# Side-chain changes in a nanobody against a bacterial DUF2185 protein

The nanobody covered a mixed surface on its target, a bacterial DUF2185 domain-containing protein. Strands bearing aromatic residues and methionine lay alongside a short acidic helix, several loops and the C-terminal tail.

Target sequence: MKKFFILGEQIKQLVPSDLGGCFITDRVAVDGQKIGYMYREEADRPEDSGWRFFSGDESQDYIDDLSHTGVYAVNTAANYDPDIIPYLDTPAPCMFEKVDGSHSYQKVESWS

Starting nanobody, numbered sequentially along the chain: EVQLVESGGGLVQAGGSLRLSCVASGITSLSAYMAWYRQPPGNERDWVATIIASFKSYADSVKGRFTVSRDNAKNTLYLQMNSLEPEDTATYYCWDRPRKIWGQGTLVTVSS

Folding the sequences together gives this model.
């Protein structure tokens, strides 16, 4: 059983609950790192927001092992790093990286 | 103790191809967030390509000609460079974003 960095009783309502679910790696949800990059993809299910959140220091093998990634409400991700909140309305597809030493993200252009 | 070593550079005629390698030592898996930069003679380092997990992004000047990829079993990051132009002449460096470590560089010279 994972020991989450923020206990469920400590989660505050920071964003609307109808934003849906997301994926968060354990570097954030268990180890307590801030969200260093995030992307939103088209989702197959209405309950999935399409948001995926990472600390940014994960190895590729870590990400490939799905046991290190959990399903959460987008509100939970906002509790782990409130800096994401201004970006959550961005339509899929998009990708953002946190600007070093900042509370802001910059959009990463993808190759078409 | 973590080191990045680039190889695969050399002299090639315009229109030719090269594949650069960046081998990481001192770690068991590459960081998910890696990049390639290049430094033309007498100029500053310019961004070339980024790989974050499965996401890839390229500078406009190399789109459609260069491809970044990785082989985690070999701890190696690759840059496939096709349709090379004299303007691609530079020392190419790999960058481990979370560790903030540069490789030593490999020189690519494209002759007309």
């Amino acid at each position: 059983m994972k020991k989450f960095f923020i206990l469920g009783e400590q989660i505050k309502q920071l964003v609307p609950s109808d934003l849906g679910g997301c994926f968060i790696t354990d570097r954030v949800a268990v180890d307590g790192q801030k969200i260093g990059y995030m992307y939103r993809e088209e989702a197959d299910r209405p309950e999935d927001s399409g948001w995926r959140f990472f600390s940014g220091d994960e190895s590729q093998d870590y990400i490939d092992d799905l046991s290190h990634t959990g399903v959460y409400a987008v509100n939970t991700a906002a509790n782990y790093d409130p800096d994401i909140i201004p970006y959550l309305d961005t339509p899929a597809p998009c990708m953002f990286e946190k600007v070093d030493g900042s509370h802001s993200y910059q959009k990463v252009e993808s190759w078409s | 103790e973590v080191q990045l070593v680039e190889s695969g550079g050399g002299l090639v005629q315009a229109g030719g191809s090269l594949r650069l390698s960046c081998v990481a030592s001192g770690i068991t898996s590459l960081s998910a967030y890696m990049a390639w930069y290049r430094q033309p003679p007498g100029n500053e380092r310019d961004w070339v390509a980024t790989i974050i997990a499965s996401f890839k992004s390229y500078a406009d000047s190399v789109k459609g000609r260069f491809t970044v990829s990785r082989d985690n079993a070999k701890n190696t990051l690759y840059l496939q460079m096709n349709s090379l132009e004299p303007e691609d002449t530079a020392t190419y460096y790999c960058w481990d974003r979370p560790r903030k470590i540069w490789g030593q560089g490999t020189l690519v010279t494209v002759s007309s």

Nothing was measured: the structures were computed, and every binding outcome was inferred from them. Each mutant was made from the best design so far, the incumbent, and compared with it.

## CDR1 and CDR2 over the strands

The first mutant changed tyrosine 33 to tryptophan in CDR1, where the tyrosine had rested on target Tyr37 and hydrogen-bonded to target Glu97. Predicted binding was stronger, and the change was kept. Trp33 lacked that bond but touched target Gly36, Tyr37, Gly56 and Glu97, suggesting that broader coverage outweighed the hydroxyl.

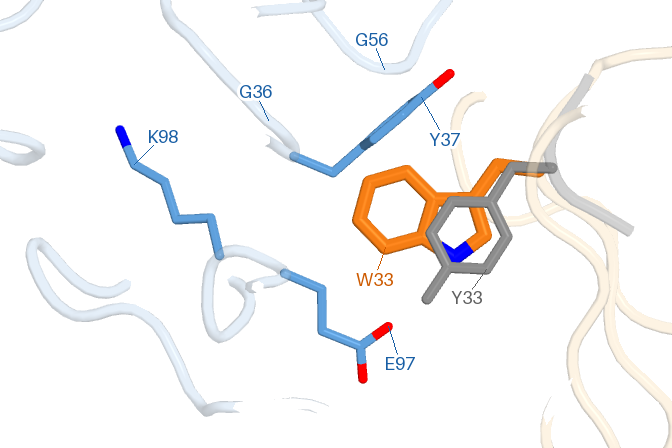
Tyrosine 33 (gray) to tryptophan (orange), with target Gly36, Tyr37, Gly56 and Glu97 in blue. In every panel, a dashed line is a polar contact in that particular model; the text counts only contacts that most of the models share.

In CDR2, isoleucine 52 to methionine replaced a side chain lying against target Tyr37 and Met95. This mutant was a poorer predicted binder and was dropped. Met52 also reached target Tyr39, but the nanobody shifted, separating its Trp33 from target Gly36 and Glu97 and its Phe55 from target Trp111. Those losses may have exceeded the gain.

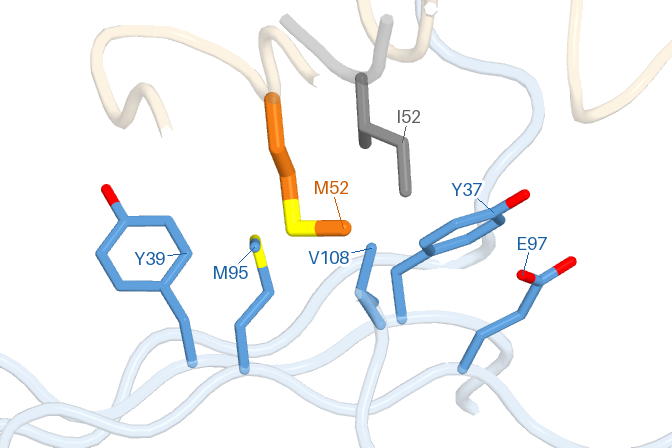
Isoleucine 52 to methionine, near target Tyr37, Tyr39 and Met95.

Tryptophan 33 to phenylalanine was combined with phenylalanine 55 to isoleucine. The tryptophan had covered the patch around target Tyr37, while binder Phe55 had touched target Tyr39, Met95 and Trp111. The modelled interaction got stronger, and both changes entered the incumbent. Phe33 met target Tyr37, Phe54 and Gly56, and Ile55 kept its predecessor's partners. A shift in pose brought the binder's framework Tyr37 and Trp47 to target Glu109. Smaller hydrophobic side chains may have allowed closer seating, although neither change was tested alone.

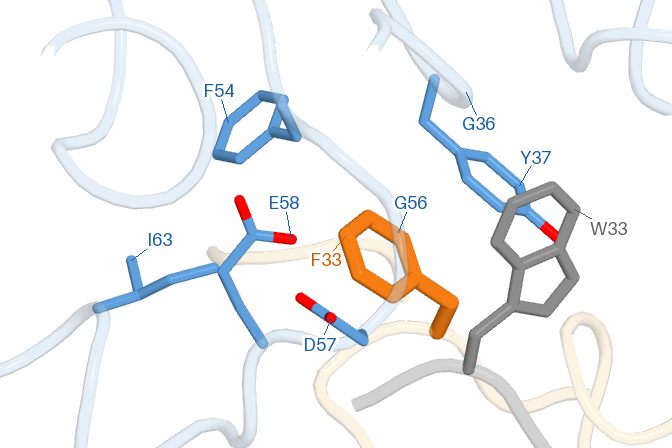
Tryptophan 33 to phenylalanine, near target Tyr37, Phe54 and Gly56.

## The patch around target Tyr37

Phenylalanine 33 to asparagine put a small amide in place of the ring touching target Tyr37, Phe54 and Gly56. Predicted binding was far weaker, so Phe33 stayed. The nanobody could not be placed reliably, leaving no contacts to interpret, but a polar group probably suited this aromatic patch poorly.

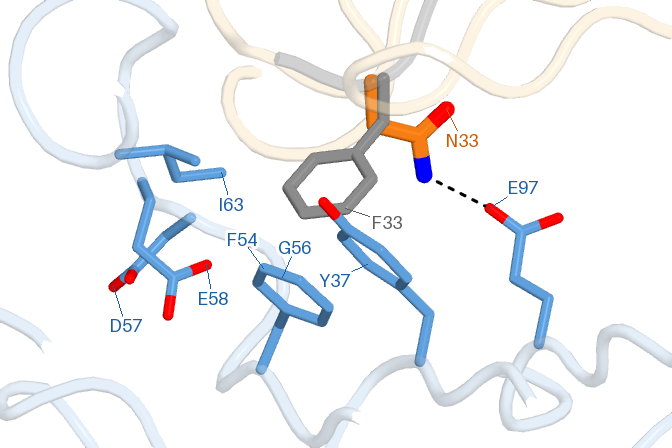
Phenylalanine 33 to asparagine, with target Tyr37, Phe54 and Gly56.

In CDR3, proline 98 to leucine altered a residue that sat against target Tyr37 and Gly56. The predicted effect was strongly negative, and the incumbent stood. No dependable binding arrangement emerged. Proline restricts the backbone and may have held the loop in shape.

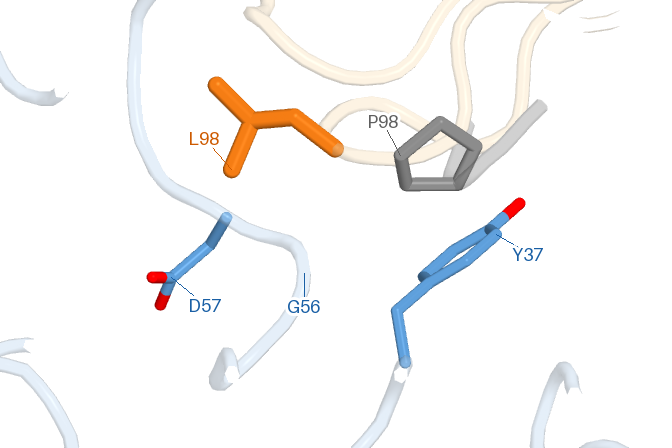
Proline 98 to leucine, with target Tyr37, Gly56 and Asp57.

Another mutant paired leucine 30 to serine with phenylalanine 33 to alanine. The leucine had formed a backbone hydrogen bond with target Gln60, and the phenylalanine had covered the aromatic patch. The pair was predicted to destabilize the complex greatly and was discarded. Ser30 preserved the bond, whereas Ala33 reached only target Tyr37. Loss of the ring was a plausible cause, though the serine could have contributed.

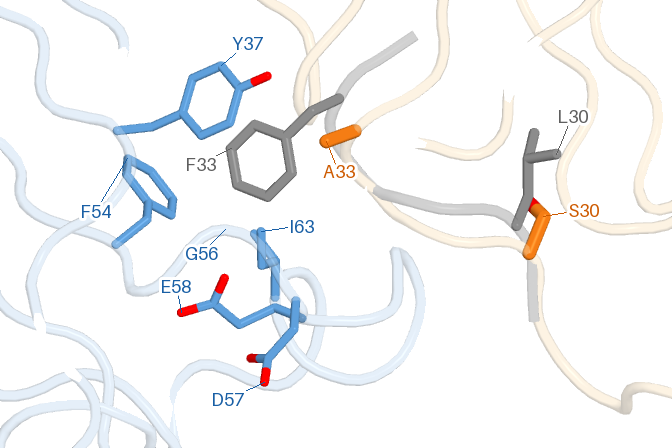
Phenylalanine 33 to alanine and leucine 30 to serine, with target Tyr37, Phe54 and Gly56.

## The helix and neighbouring strands

Leucine 30 to methionine changed the CDR1 residue whose backbone bonded to target Gln60. The mutant was a better predicted binder and became the incumbent. Met30 made the same bond and nothing new, so the contacts did not explain the gain.

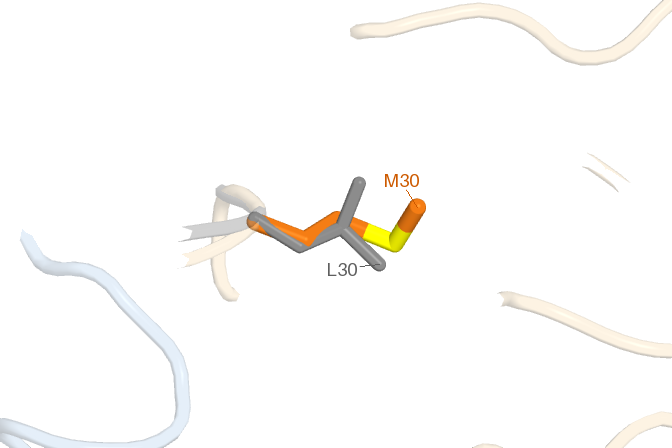
Leucine 30 to methionine, with no target residue near enough to be drawn.

Isoleucine 52 to methionine was next joined by lysine 56 to asparagine. The isoleucine had touched target Tyr37 and Met95, and the lysine had lacked a consistent partner. Together they were predicted to stabilize the complex, and both were carried forward. Met52 added target Tyr39, Asn56 only grazed target Trp111, and binder Asp60 gained a hydrogen bond to target Ser112. Because Met52 alone had been unfavourable earlier, the difference could have come from Asn56 or from the intervening changes at binder positions 30, 33 and 55.

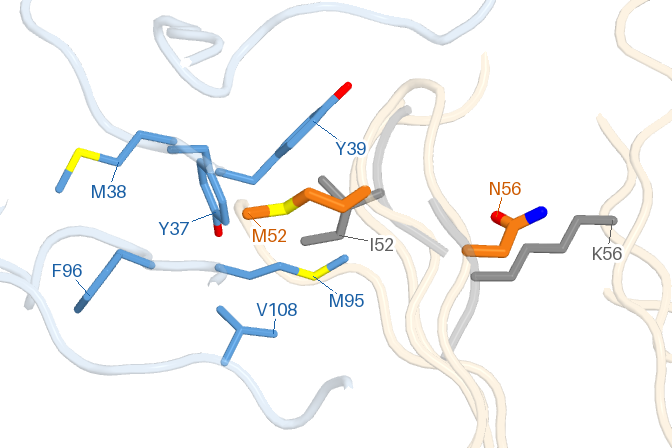
Isoleucine 52 to methionine and lysine 56 to asparagine, with target Tyr37, Tyr39 and Met95.

Methionine 30 to serine accompanied alanine 53 to serine. Both original residues had bonded through their backbones to target Gln60, and the alanine had also nestled against target Phe54 and Ile63. The modelled interaction got weaker, and neither change was kept. Ser30 held its bond, but Ser53 retained only target Phe54, and binder Arg70 lost its hydrogen bond to target Gln60. A hydroxyl may have fitted badly among the nonpolar neighbours of position 53, although its effect was not isolated.

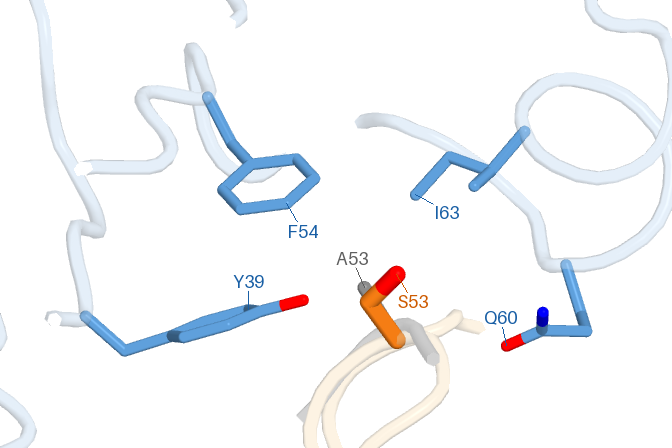
Alanine 53 to serine, near target Phe54, Gln60 and Ile63.

Phenylalanine 33 to leucine placed a branched aliphatic group where the ring had met target Tyr37, Phe54 and Gly56. The result was a much poorer predicted binder, and the incumbent remained. Leu33 touched only target Tyr37, the pose moved, and binder Tyr37 lost its bond to target Glu109. Hydrophobicity alone appeared insufficient without a broad, flat ring.

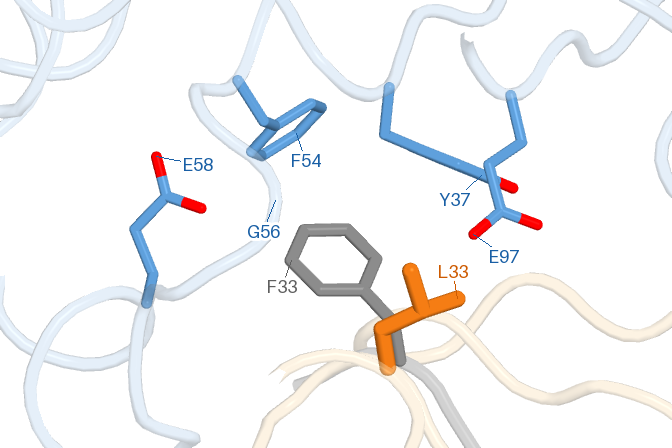
Phenylalanine 33 to leucine, near target Tyr37, Phe54 and Gly56.

## CDR2 along the target's tail

Threonine 50 to leucine replaced a residue that touched target Val108 and hydrogen-bonded to the backbone of target Glu109. The predicted effect was negative, so threonine was retained. Leu50 contacted target Met95 and Val108 but had no hydroxyl for the bond, and binder Ser57 and Asp60 lost contacts with the tail. The added nonpolar contact apparently did not compensate.

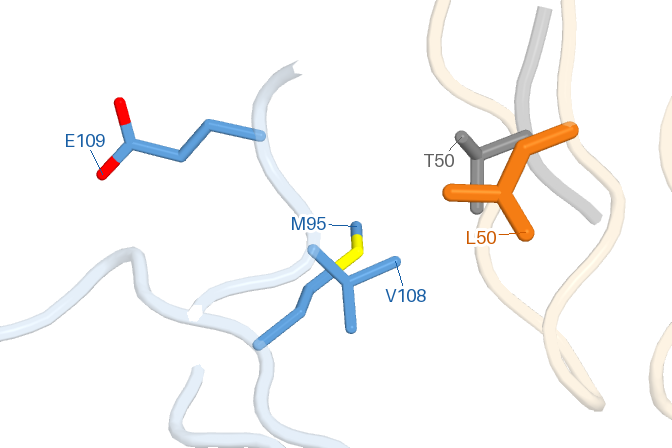
Threonine 50 to leucine, near target Met95, Val108 and Glu109.

Threonine 50 to methionine put a longer, flexible chain at the same contact with target Val108 and Glu109. Predicted binding was much weaker, and the mutant was set aside. Met50 reached target Met95, Val108 and Trp111, but the same tail contacts disappeared, and binder Met52 left target Tyr39. Crowding may have compounded the missing hydrogen bond.

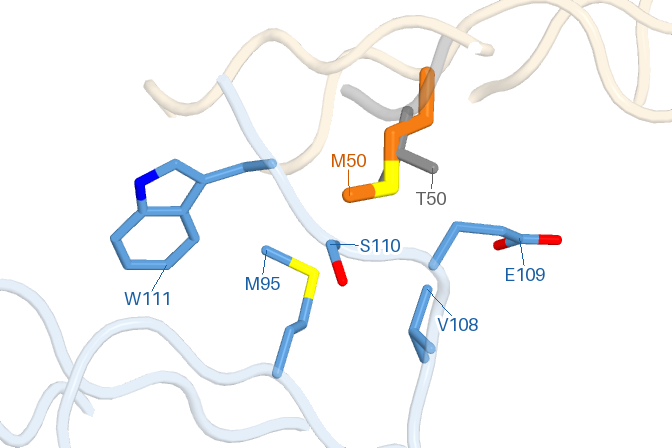
Threonine 50 to methionine, near target Met95, Val108, Glu109 and Trp111.

## CDR3 and its acidic neighbours

Phenylalanine 33 to valine was made together with arginine 97 to leucine. The phenylalanine had occupied the aromatic patch, while the arginine had lain against target Tyr37 and Val108 and formed salt bridges with target Glu97 and Glu109. The modelled interaction got far weaker, and the incumbent was unchanged. Val33 kept target Tyr37 and Phe54, and Leu97 kept only target Tyr37. Losing the ring, the charge or both could have been responsible.

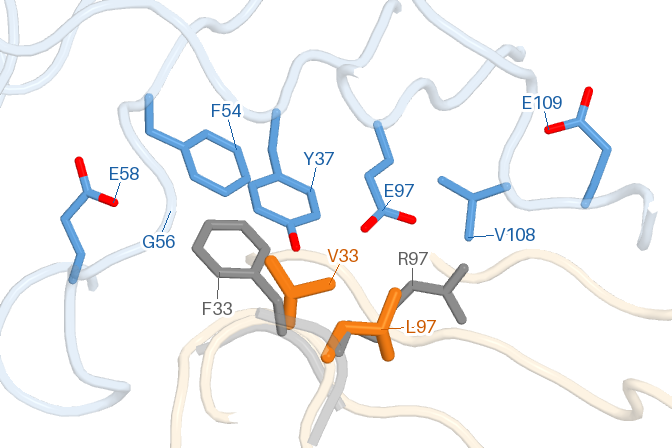
Arginine 97 to leucine and phenylalanine 33 to valine, with target Tyr37, Phe54, Glu97 and Glu109.

Arginine 97 to lysine and proline 98 to valine altered the residue bridging both target glutamates and its neighbour, which rested on target Tyr37. These changes were predicted to destabilize the complex severely and were not adopted. Lys97 retained target Tyr37 and Glu97 but lost Val108 and Glu109, and Val98 touched target Asp57 instead of Tyr37. Lysine's smaller charged group and a less constrained loop were both possible causes.

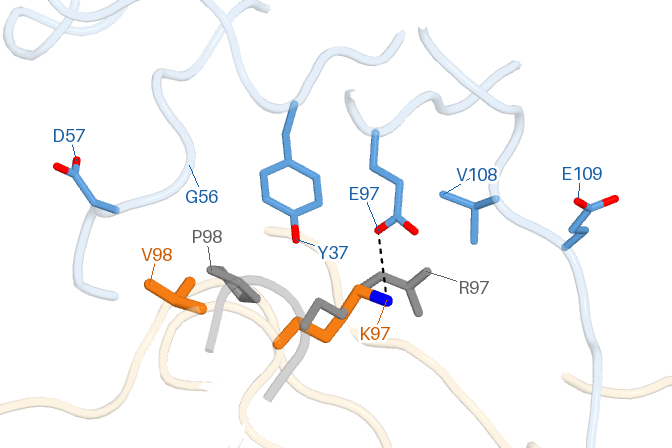
Arginine 97 to lysine and proline 98 to valine, with target Tyr37, Asp57, Glu97 and Glu109.

Arginine 97 to histidine changed only the partner of target Glu97 and Glu109. Predicted binding was weaker, and arginine stayed. His97 leaned on target Tyr37 and made a backbone hydrogen bond to it, but formed neither salt bridge, probably because histidine is shorter and mostly neutral. Binder Lys100 switched from target Asp100 to Glu97, perhaps offsetting part of the loss.

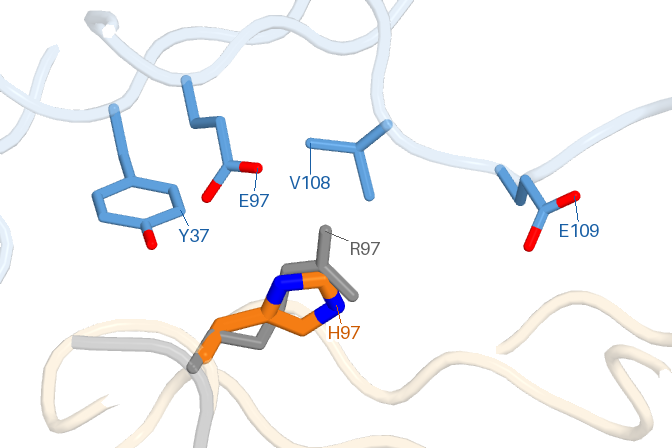
Arginine 97 to histidine, near target Tyr37, Glu97, Val108 and Glu109.

Methionine 30 to serine was combined with proline 98 to leucine. The methionine's backbone had bonded to target Gln60, and the proline had touched target Tyr37. This mutant was a far poorer predicted binder and was rejected. Its position on the target was too uncertain to assign contacts, as with Leu98 alone, so the loss of proline may have been sufficient.

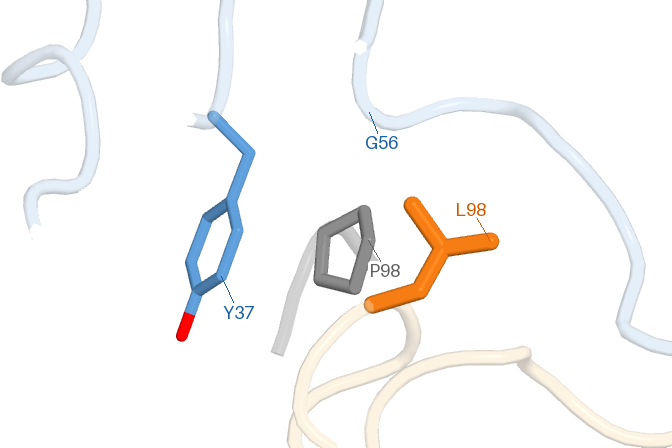
Proline 98 to leucine, with target Tyr37 and Gly56.

## The whole interface

The best design was the incumbent established by the eighth mutant, and its predicted binding was far stronger than that of the starting nanobody. It differed from the start by carrying Met30, Phe33, Met52, Ile55 and Asn56.

Final sequence: EVQLVESGGGLVQAGGSLRLSCVASGITSMSAFMAWYRQPPGNERDWVATIMASINSYADSVKGRFTVSRDNAKNTLYLQMNSLEPEDTATYYCWDRPRKIWGQGTLVTVSS

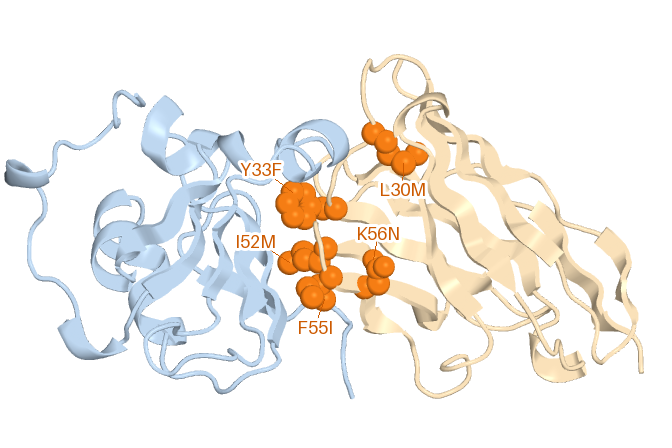
The final complex, with the target pale blue, the binder pale orange and side chains that differ from the start as orange spheres.

The predictions favoured an aromatic ring at binder position 33, over target Tyr37 and Phe54, with hydrophobic residues at binder positions 52 and 55 covering target Tyr39, Met95 and Trp111. They also favoured the binder's small, hydrogen-bonding Thr50 against the tail, its Arg97 between target Glu97 and Glu109, and its Pro98 in CDR3. Near the helix, methionine was preferred at binder position 30 for reasons that remained unclear, while support for Ala53, Met52, Ile55 and Asn56 came only from paired changes. The changes to avoid, by these predictions, were a nonaromatic residue at binder position 33, a bulky hydrophobic one at 50, and replacement of the arginine at 97 or the proline at 98.